The target is the bacterial hydrogenase expression/formation protein HypC.

Target sequence: MCLGVPGKVVEVNEMTALVDFWGVRKPVMLHVVDEPVSPGDYVLVHVGFAIRRIPPEEVENTLAFYEALLRTTEEDLLRAEIRDELRSMEEGP

Starting minibinder: SYLYRIKRWFKRKKEEFIRSLFRIFSRWARLNLGVDLSDEDLGFVKKIIKELIKKTKDKENRRNLKFFLRQFNDFMRFFKRVFKIIDEEIANQ

Here is the predicted structure of the unmutated complex.
Amino acid sequence: MCLGVPGKVVEVNEMTALVDFWGVRKPVMLHVVDEPVSPGDYVLVHVGFAIRRIPPEEVENTLAFYEALLRTTEEDLLRAEIRDELRSMEEGP
Amino acid sequence: SYLYRIKRWFKRKKEEFIRSLFRIFSRWARLNLGVDLSDEDLGFVKKIIKELIKKTKDKENRRNLKFFLRQFNDFMRFFKRVFKIIDEEIANQ
Repeated sequence: MCLGVPGKVVEVNEMTALVDFWGVRKPVMLHVVDEPVSPGDYVLVHVGFAIRRIPPEEVENTLAFYEALLRTTEEDLLRAEIRDELRSMEEGP
Repeated sequence: SYLYRIKRWFKRKKEEFIRSLFRIFSRWARLNLGVDLSDEDLGFVKKIIKELIKKTKDKENRRNLKFFLRQFNDFMRFFKRVFKIIDEEIANQ
């Protein structure tokens, strides 16, 4: 998905986080986030990178907004898109 | 040339994001604000969002407009950081 995907941080290990996307857990890179990320935080993810930590007061509205935008898109399609982006980052030329 | 391919890939992702955000925003704006946007407005999406925030009195619609602006700014910051990293690596070759 081009707008990024919100997910819940499960674990953090240096510059990588395990992030839960509606039950699907994927590793996400933290190299471009400008504030600390901890387990329980929500992050917005694009092309395999967490682009920011979602402020706690914004989480419910953010999730509801994204779920409304993705209403016609199956959760599996969302997971496949993220998996695809993460793989493209790993392959290189 | 590997780094140039990665840079071109991210440039394409940035263009895809802008078009996707514009498409979703245009649909939302038509349905909720009665505002019609054309393809010529694509390059001015940030400015248009900011102007609509000033003109929109409905609290919910203003909140959603601010949310669109936040998404645009977060993604532009992400791409700026990515291109900075890539350009630094190219300069070190």

All structures and binding outcomes here were predicted by computation, and none has been measured.

Under Arg5His, the binder's predicted affinity did not move appreciably. Position 5 lay in the binder's first helix, where neither arginine nor histidine kept up any contact with the target. The positive charge there seemed dispensable, and the starting design remained the baseline.

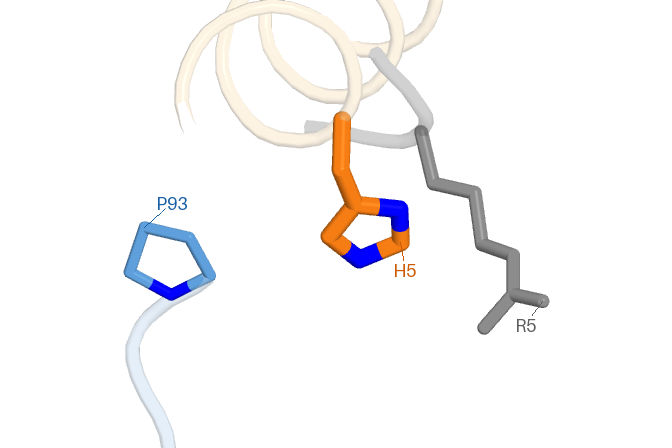
Arg5His near target Pro93, with the old side chain in gray, the new one in orange and the target in blue. Dashes in these pictures mark polar contacts in a single prediction; some don't hold up in repeat predictions, and the text doesn't count them.

The binder with Trp9Lys was predicted to underperform the baseline. The tryptophan, also in helix 1, had rested against target Val47, and with lysine the binder could no longer be placed reliably on the target. A flexible, charged side chain was probably a poor substitute for a broad ring beside a nonpolar valine.

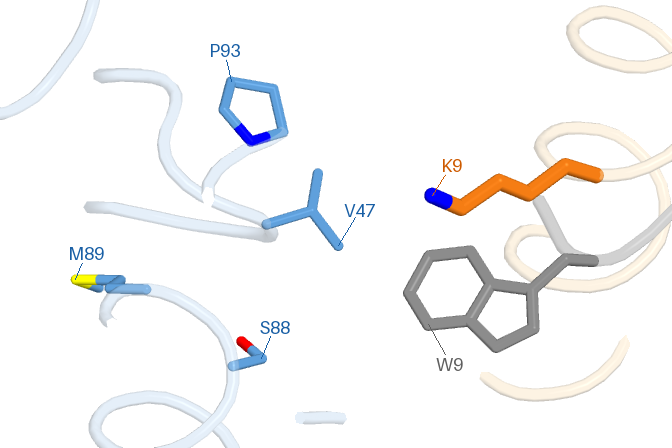
Trp9Lys with target Val47, Ser88, Met89 and Pro93.

Gly43Pro probably left the binder holding the target about as tightly, going by the prediction. Neither residue engaged the target from this binder loop. Proline restricts the backbone far more than glycine does, but the loop apparently tolerated it without benefit, and glycine stayed.

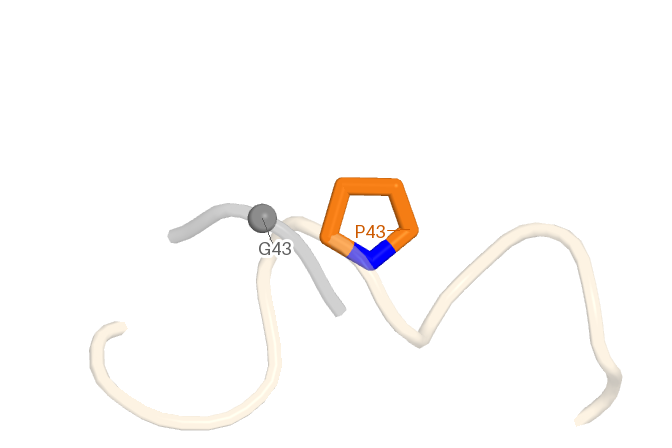
Gly43Pro, with no target residue near enough to be drawn.

The affinity of the Arg5Lys and Phe67Gln double mutant was estimated to be close to that of the baseline. Position 5 still had no lasting contact. In binder helix 3, Phe67 had lain across target Thr62, Phe65 and Tyr66, whereas glutamine kept only Phe65. Meanwhile, binder Phe68 reached target Leu69, and binder Gln71 gained a hydrogen bond to the backbone of target Gly4. Those gains may have offset the missing ring. Neither mutation was carried forward.

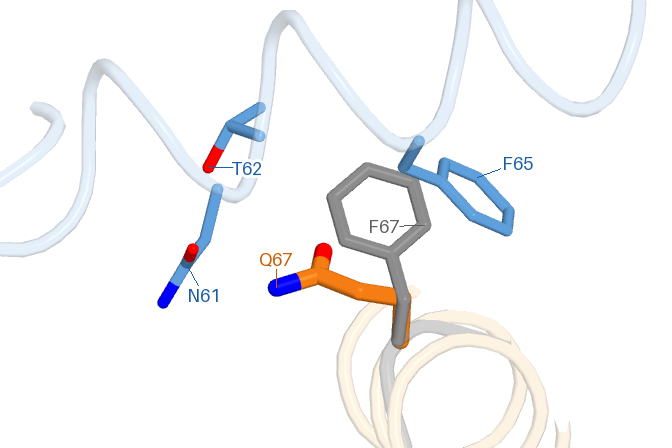
Phe67Gln with target Asn61, Thr62 and Phe65, the old binder overlaid on the new pose.

Relative to the baseline, Phe67Ser made a roughly equivalent binder in the predictions. Serine likewise touched only target Phe65, giving up Thr62 and Tyr66. That such a small polar residue could stand in suggested that the phenylalanine contributed less than its contacts implied. The baseline was unchanged.

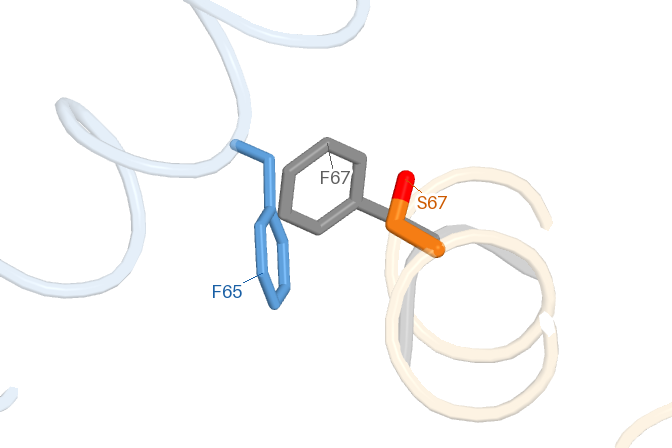
Phe67Ser beside target Phe65, the old binder overlaid on the new pose.

Swapped into the baseline, Ser20Ile impaired predicted binding. The serine in helix 1 had sat against target Cys2, and the mutant had no dependable bound arrangement. Isoleucine is bulkier and branches close to the backbone, so it may have crowded the target's N-terminal loop.

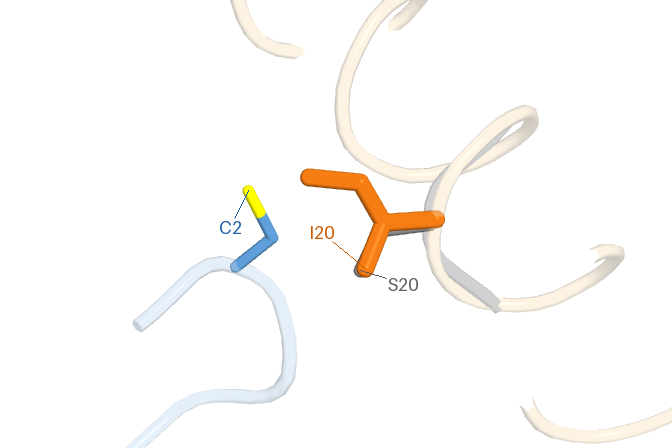
Ser20Ile beside target Cys2, the mutant superimposed on the earlier design's pose.

Under Trp9Gln and Phe10Val together, computed affinity moved downward. In helix 1, Trp9 had leaned on target Val47, while Phe10 had only grazed target Val47 and Phe49. With both rings gone, the binder's placement became uncertain. Lost nonpolar surface was a plausible cause, though the blame could not be divided between the mutations.

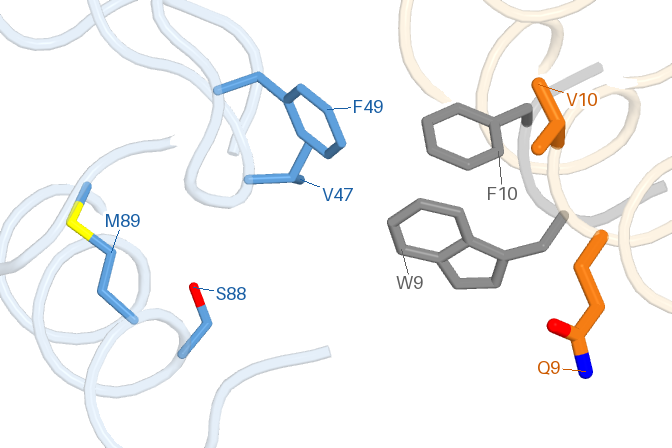
Trp9Gln and Phe10Val with target Val47, Phe49, Ser88 and Met89.

The binder with Ser20Met and Arg81Tyr fell short of the baseline in predicted binding. Ser20 had touched target Cys2, and Arg81, in helix 3, had formed a salt bridge with target Asp34 and a hydrogen bond to the backbone of target Val32. The mutant gave no trustworthy pose to inspect. Tyrosine cannot supply that salt bridge, and methionine again enlarged position 20, so either could have been responsible.

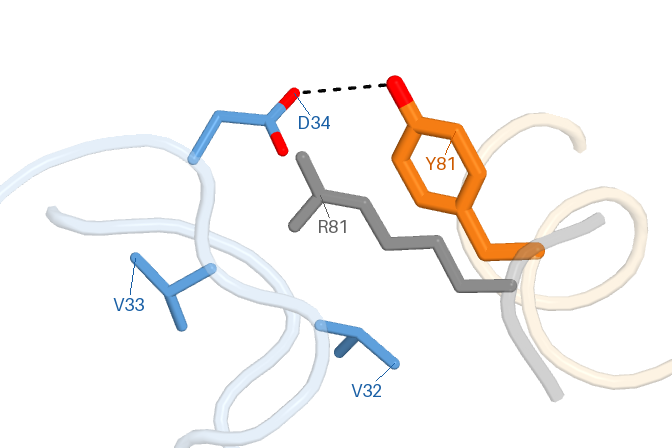
Arg81Tyr with target Val32, Val33 and Asp34.

Trp9Leu probably left the binder attached less tightly, as modelled. Where tryptophan had met target Val47, leucine yielded no well-defined complex. Since leucine is nonpolar too, hydrophobicity alone appeared insufficient here, and the size or flat shape of the indole ring likely mattered.

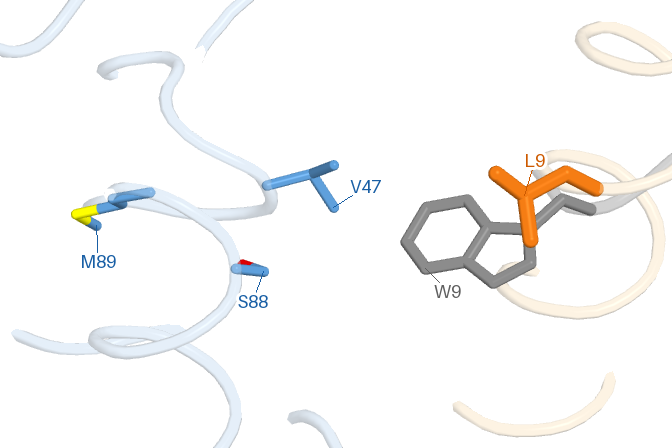
Trp9Leu with target Val47, Ser88 and Met89.

The affinity of the Phe67Gln and Phe79Tyr mutant was estimated to be far higher than that of the baseline. Gln67 again kept only target Phe65. Further along helix 3, Phe79 had scarcely reached target His46, but tyrosine both pressed against it and hydrogen-bonded to it, a pairing that suits a hydroxyl and an imidazole. Binder Ile24, Trp28 and Phe68 also gained contact with target Leu69. Because Phe67Gln had been neutral alongside Arg5Lys, the tyrosine seemed the likelier source of the gain, although it was never tried alone. This double mutant became the baseline.

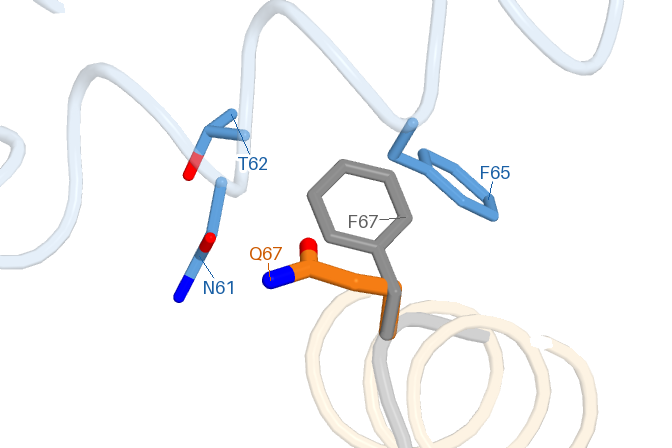
Phe67Gln with target Asn61, Thr62 and Phe65, the old binder superimposed on the new pose.

Relative to this new baseline, Asn64Ala with Phe75Tyr made a poorer predicted binder. Both lay in helix 3. Alanine only brushed target Phe65, which asparagine had contacted more fully. Tyrosine retained the phenylalanine's contacts with target Leu3, Gly4, His46 and Ile51, added Cys2, and hydrogen-bonded to the backbone of Leu3 and Gly4. However, binder Ile24 and Trp28 lost target Leu69, and binder Val82 lost target Val32. Fitting in the hydroxyl may have cost packing elsewhere, but the alanine could also have been at fault.

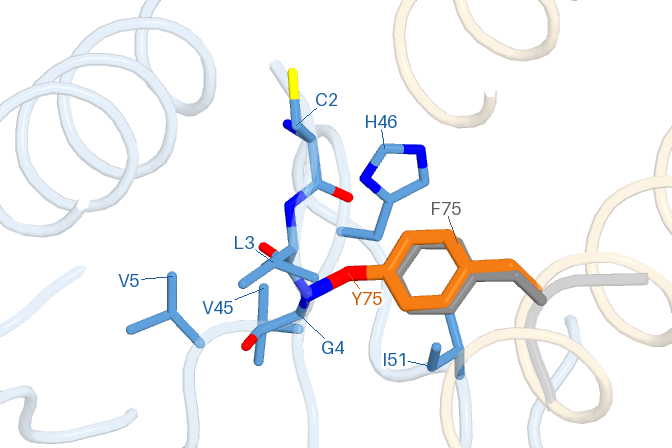
Phe75Tyr among target Cys2, Leu3, Gly4, His46 and Ile51.

Introduced into the baseline, Phe10His weakened computed binding. In this background the helix 1 phenylalanine sat against target Phe49, whereas histidine merely skimmed Val47 and Phe49. Binder Trp28 also parted from target Leu69, and binder Val82 from target Val32. The smaller, more polar ring was presumably a worse match for this hydrophobic patch.

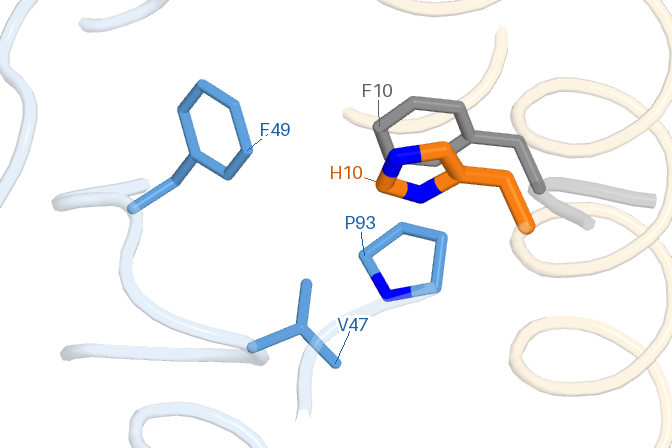
Phe10His with target Val47, Phe49 and Pro93.

Under Gln71Leu, predicted affinity moved upward. The glutamine in helix 3 had hydrogen-bonded to target Tyr66 and the backbone of target Gly4. Leucine gave up those bonds and settled against target Leu3, while packing was lost between binder Arg27 and target Glu74, and between binder Trp28 and target Leu69. Polar groups must shed water to enter an interface, so the hydrogen bonds may have been worth less than a simple nonpolar contact. Leu71 joined the baseline.

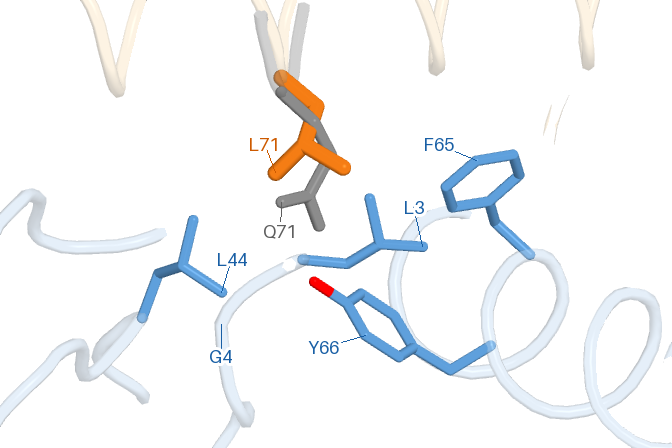
Gln71Leu with target Leu3, Gly4, Leu44, Phe65 and Tyr66.

The binder with Arg63Thr roughly matched the baseline in modelled affinity. The arginine in helix 3 had made only glancing contact with target Asn61, and threonine had no consistent partner, as would fit a peripheral position. Binder Ile24 slipped off target Leu69 without evident cost. The mutation was not kept.

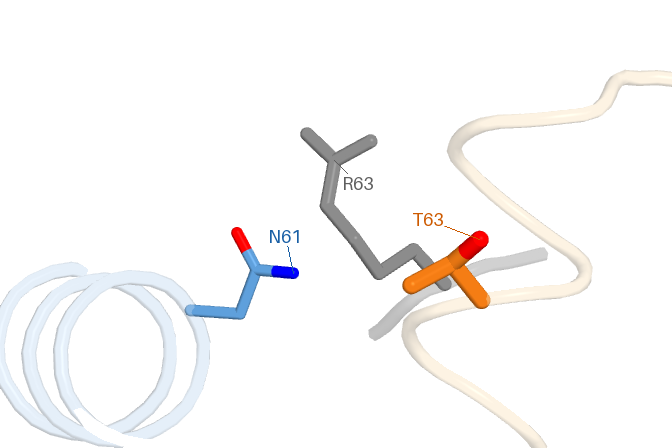
Arg63Thr beside target Asn61.

Trp9Val was expected to leave the binder holding the target less tightly. In the baseline, Trp9 spanned target Val47, Gly92 and Pro93. Valine held on to none of them, and binder Asn64 also lost target Phe65. The short side chain apparently lacked the reach, in keeping with the other replacements of this tryptophan.

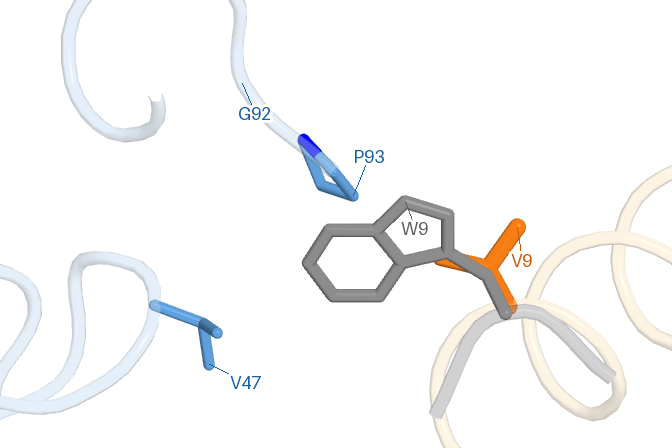
Trp9Val with target Val47, Gly92 and Pro93.

The Phe75Val mutant's affinity was estimated to be higher than that of the baseline. Valine kept target His46 and Ile51 but let go of Leu3 and Gly4. Around it, binder Phe17 gained target His46, and binder Leu71 and Asp74 both met target Leu44. Binder Arg81 lost its packing against target Asp34, though their salt bridge survived. A smaller residue here may have let its neighbors seat more closely, which would also fit the poorer result of the mutant carrying the larger tyrosine. Val75 was carried forward.

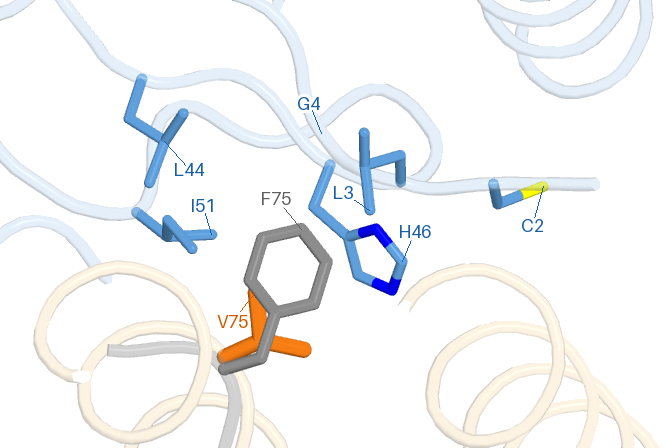
Phe75Val among target Cys2, Leu3, Gly4, Leu44, His46 and Ile51.

Relative to that baseline, Ser38Lys with Gln67Asn gave a binder of about equal predicted strength. Position 38, in a binder loop, had no regular target contact before or after. Asn67 stayed against target Phe65 and added a hydrogen bond to target Asn61, while binder Arg23 reached target Met1. The extra contacts brought no clear advantage, and neither mutation was retained.

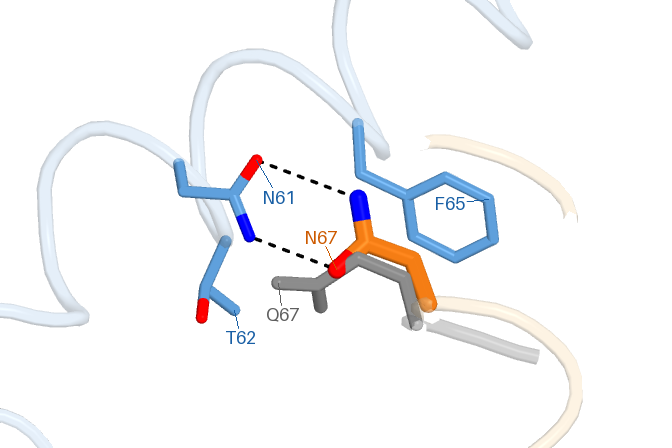
Gln67Asn with target Asn61, Thr62 and Phe65.

Swapped into the baseline, Glu16Leu did not noticeably alter computed binding. The glutamate in helix 1 had lightly touched target Met1 and Cys2, and leucine grazed only Met1. Binder Ser20 and Leu31 picked up target Met1 and Thr72, respectively, while binder Ile24 lost target Leu77. The leucine probably buried too little surface to matter, and the baseline stood.

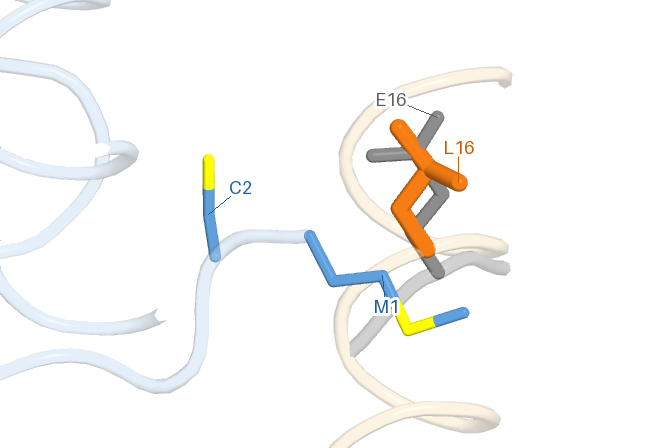
Glu16Leu with target Met1 and Cys2.

The best design overall carried Phe67Gln, Gln71Leu, Phe75Val and Phe79Tyr. It was predicted to bind far better than the start, with a confidently modelled interface.

Final sequence: SYLYRIKRWFKRKKEEFIRSLFRIFSRWARLNLGVDLSDEDLGFVKKIIKELIKKTKDKENRRNLKQFLRLFNDVMRFYKRVFKIIDEEIANQ

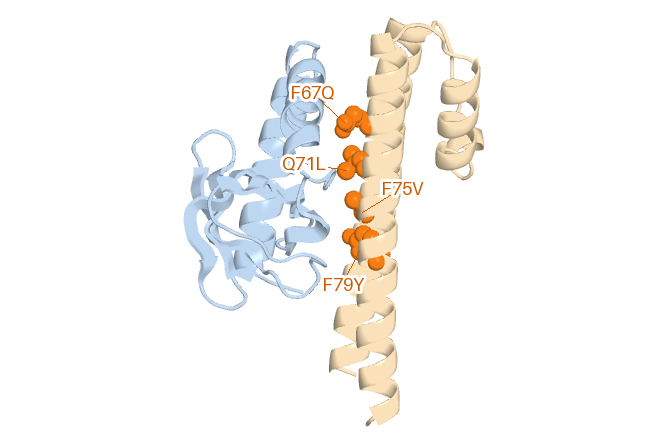
The whole final complex, with the target in pale blue, the binder in pale orange and the side chains that differ from the start as orange spheres.

For HypC, the predictions favored a closely fitted nonpolar center on binder helix 3. That meant leucine at 71 against target Leu3 and Leu44, a compact valine at 75 against target His46 and Ile51, and, most likely, tyrosine at 79 to hydrogen-bond with target His46. On helix 1, they favored large aromatics, with Trp9 reaching target Gly92 and Pro93, and Phe10 meeting target Phe49.

Other binder positions carried the modelled interface but were never varied alone. Phe78 covered target Val32, His46, Val47, Phe49 and Ile51, and binder Phe17, Leu21 and Ile24 gathered around target Leu3. Binder Arg27, Arg70, Asp74 and Arg81 formed salt bridges with target Glu74, Glu58, Arg52 and Asp34, respectively. Binder positions 5, 16, 38, 43, 63 and 67 tolerated the replacements tried.

The predictions argued against smaller or more polar residues at binder positions 9 and 10, and against extra bulk at 20. With less certainty, because the mutations came in pairs, they also disfavored enlarging 75, trimming Asn64 or removing the charge at 81. Added hydrogen bonds were no guarantee of tighter predicted binding, and near target Leu3 and Gly4, nonpolar side chains of modest size fared best.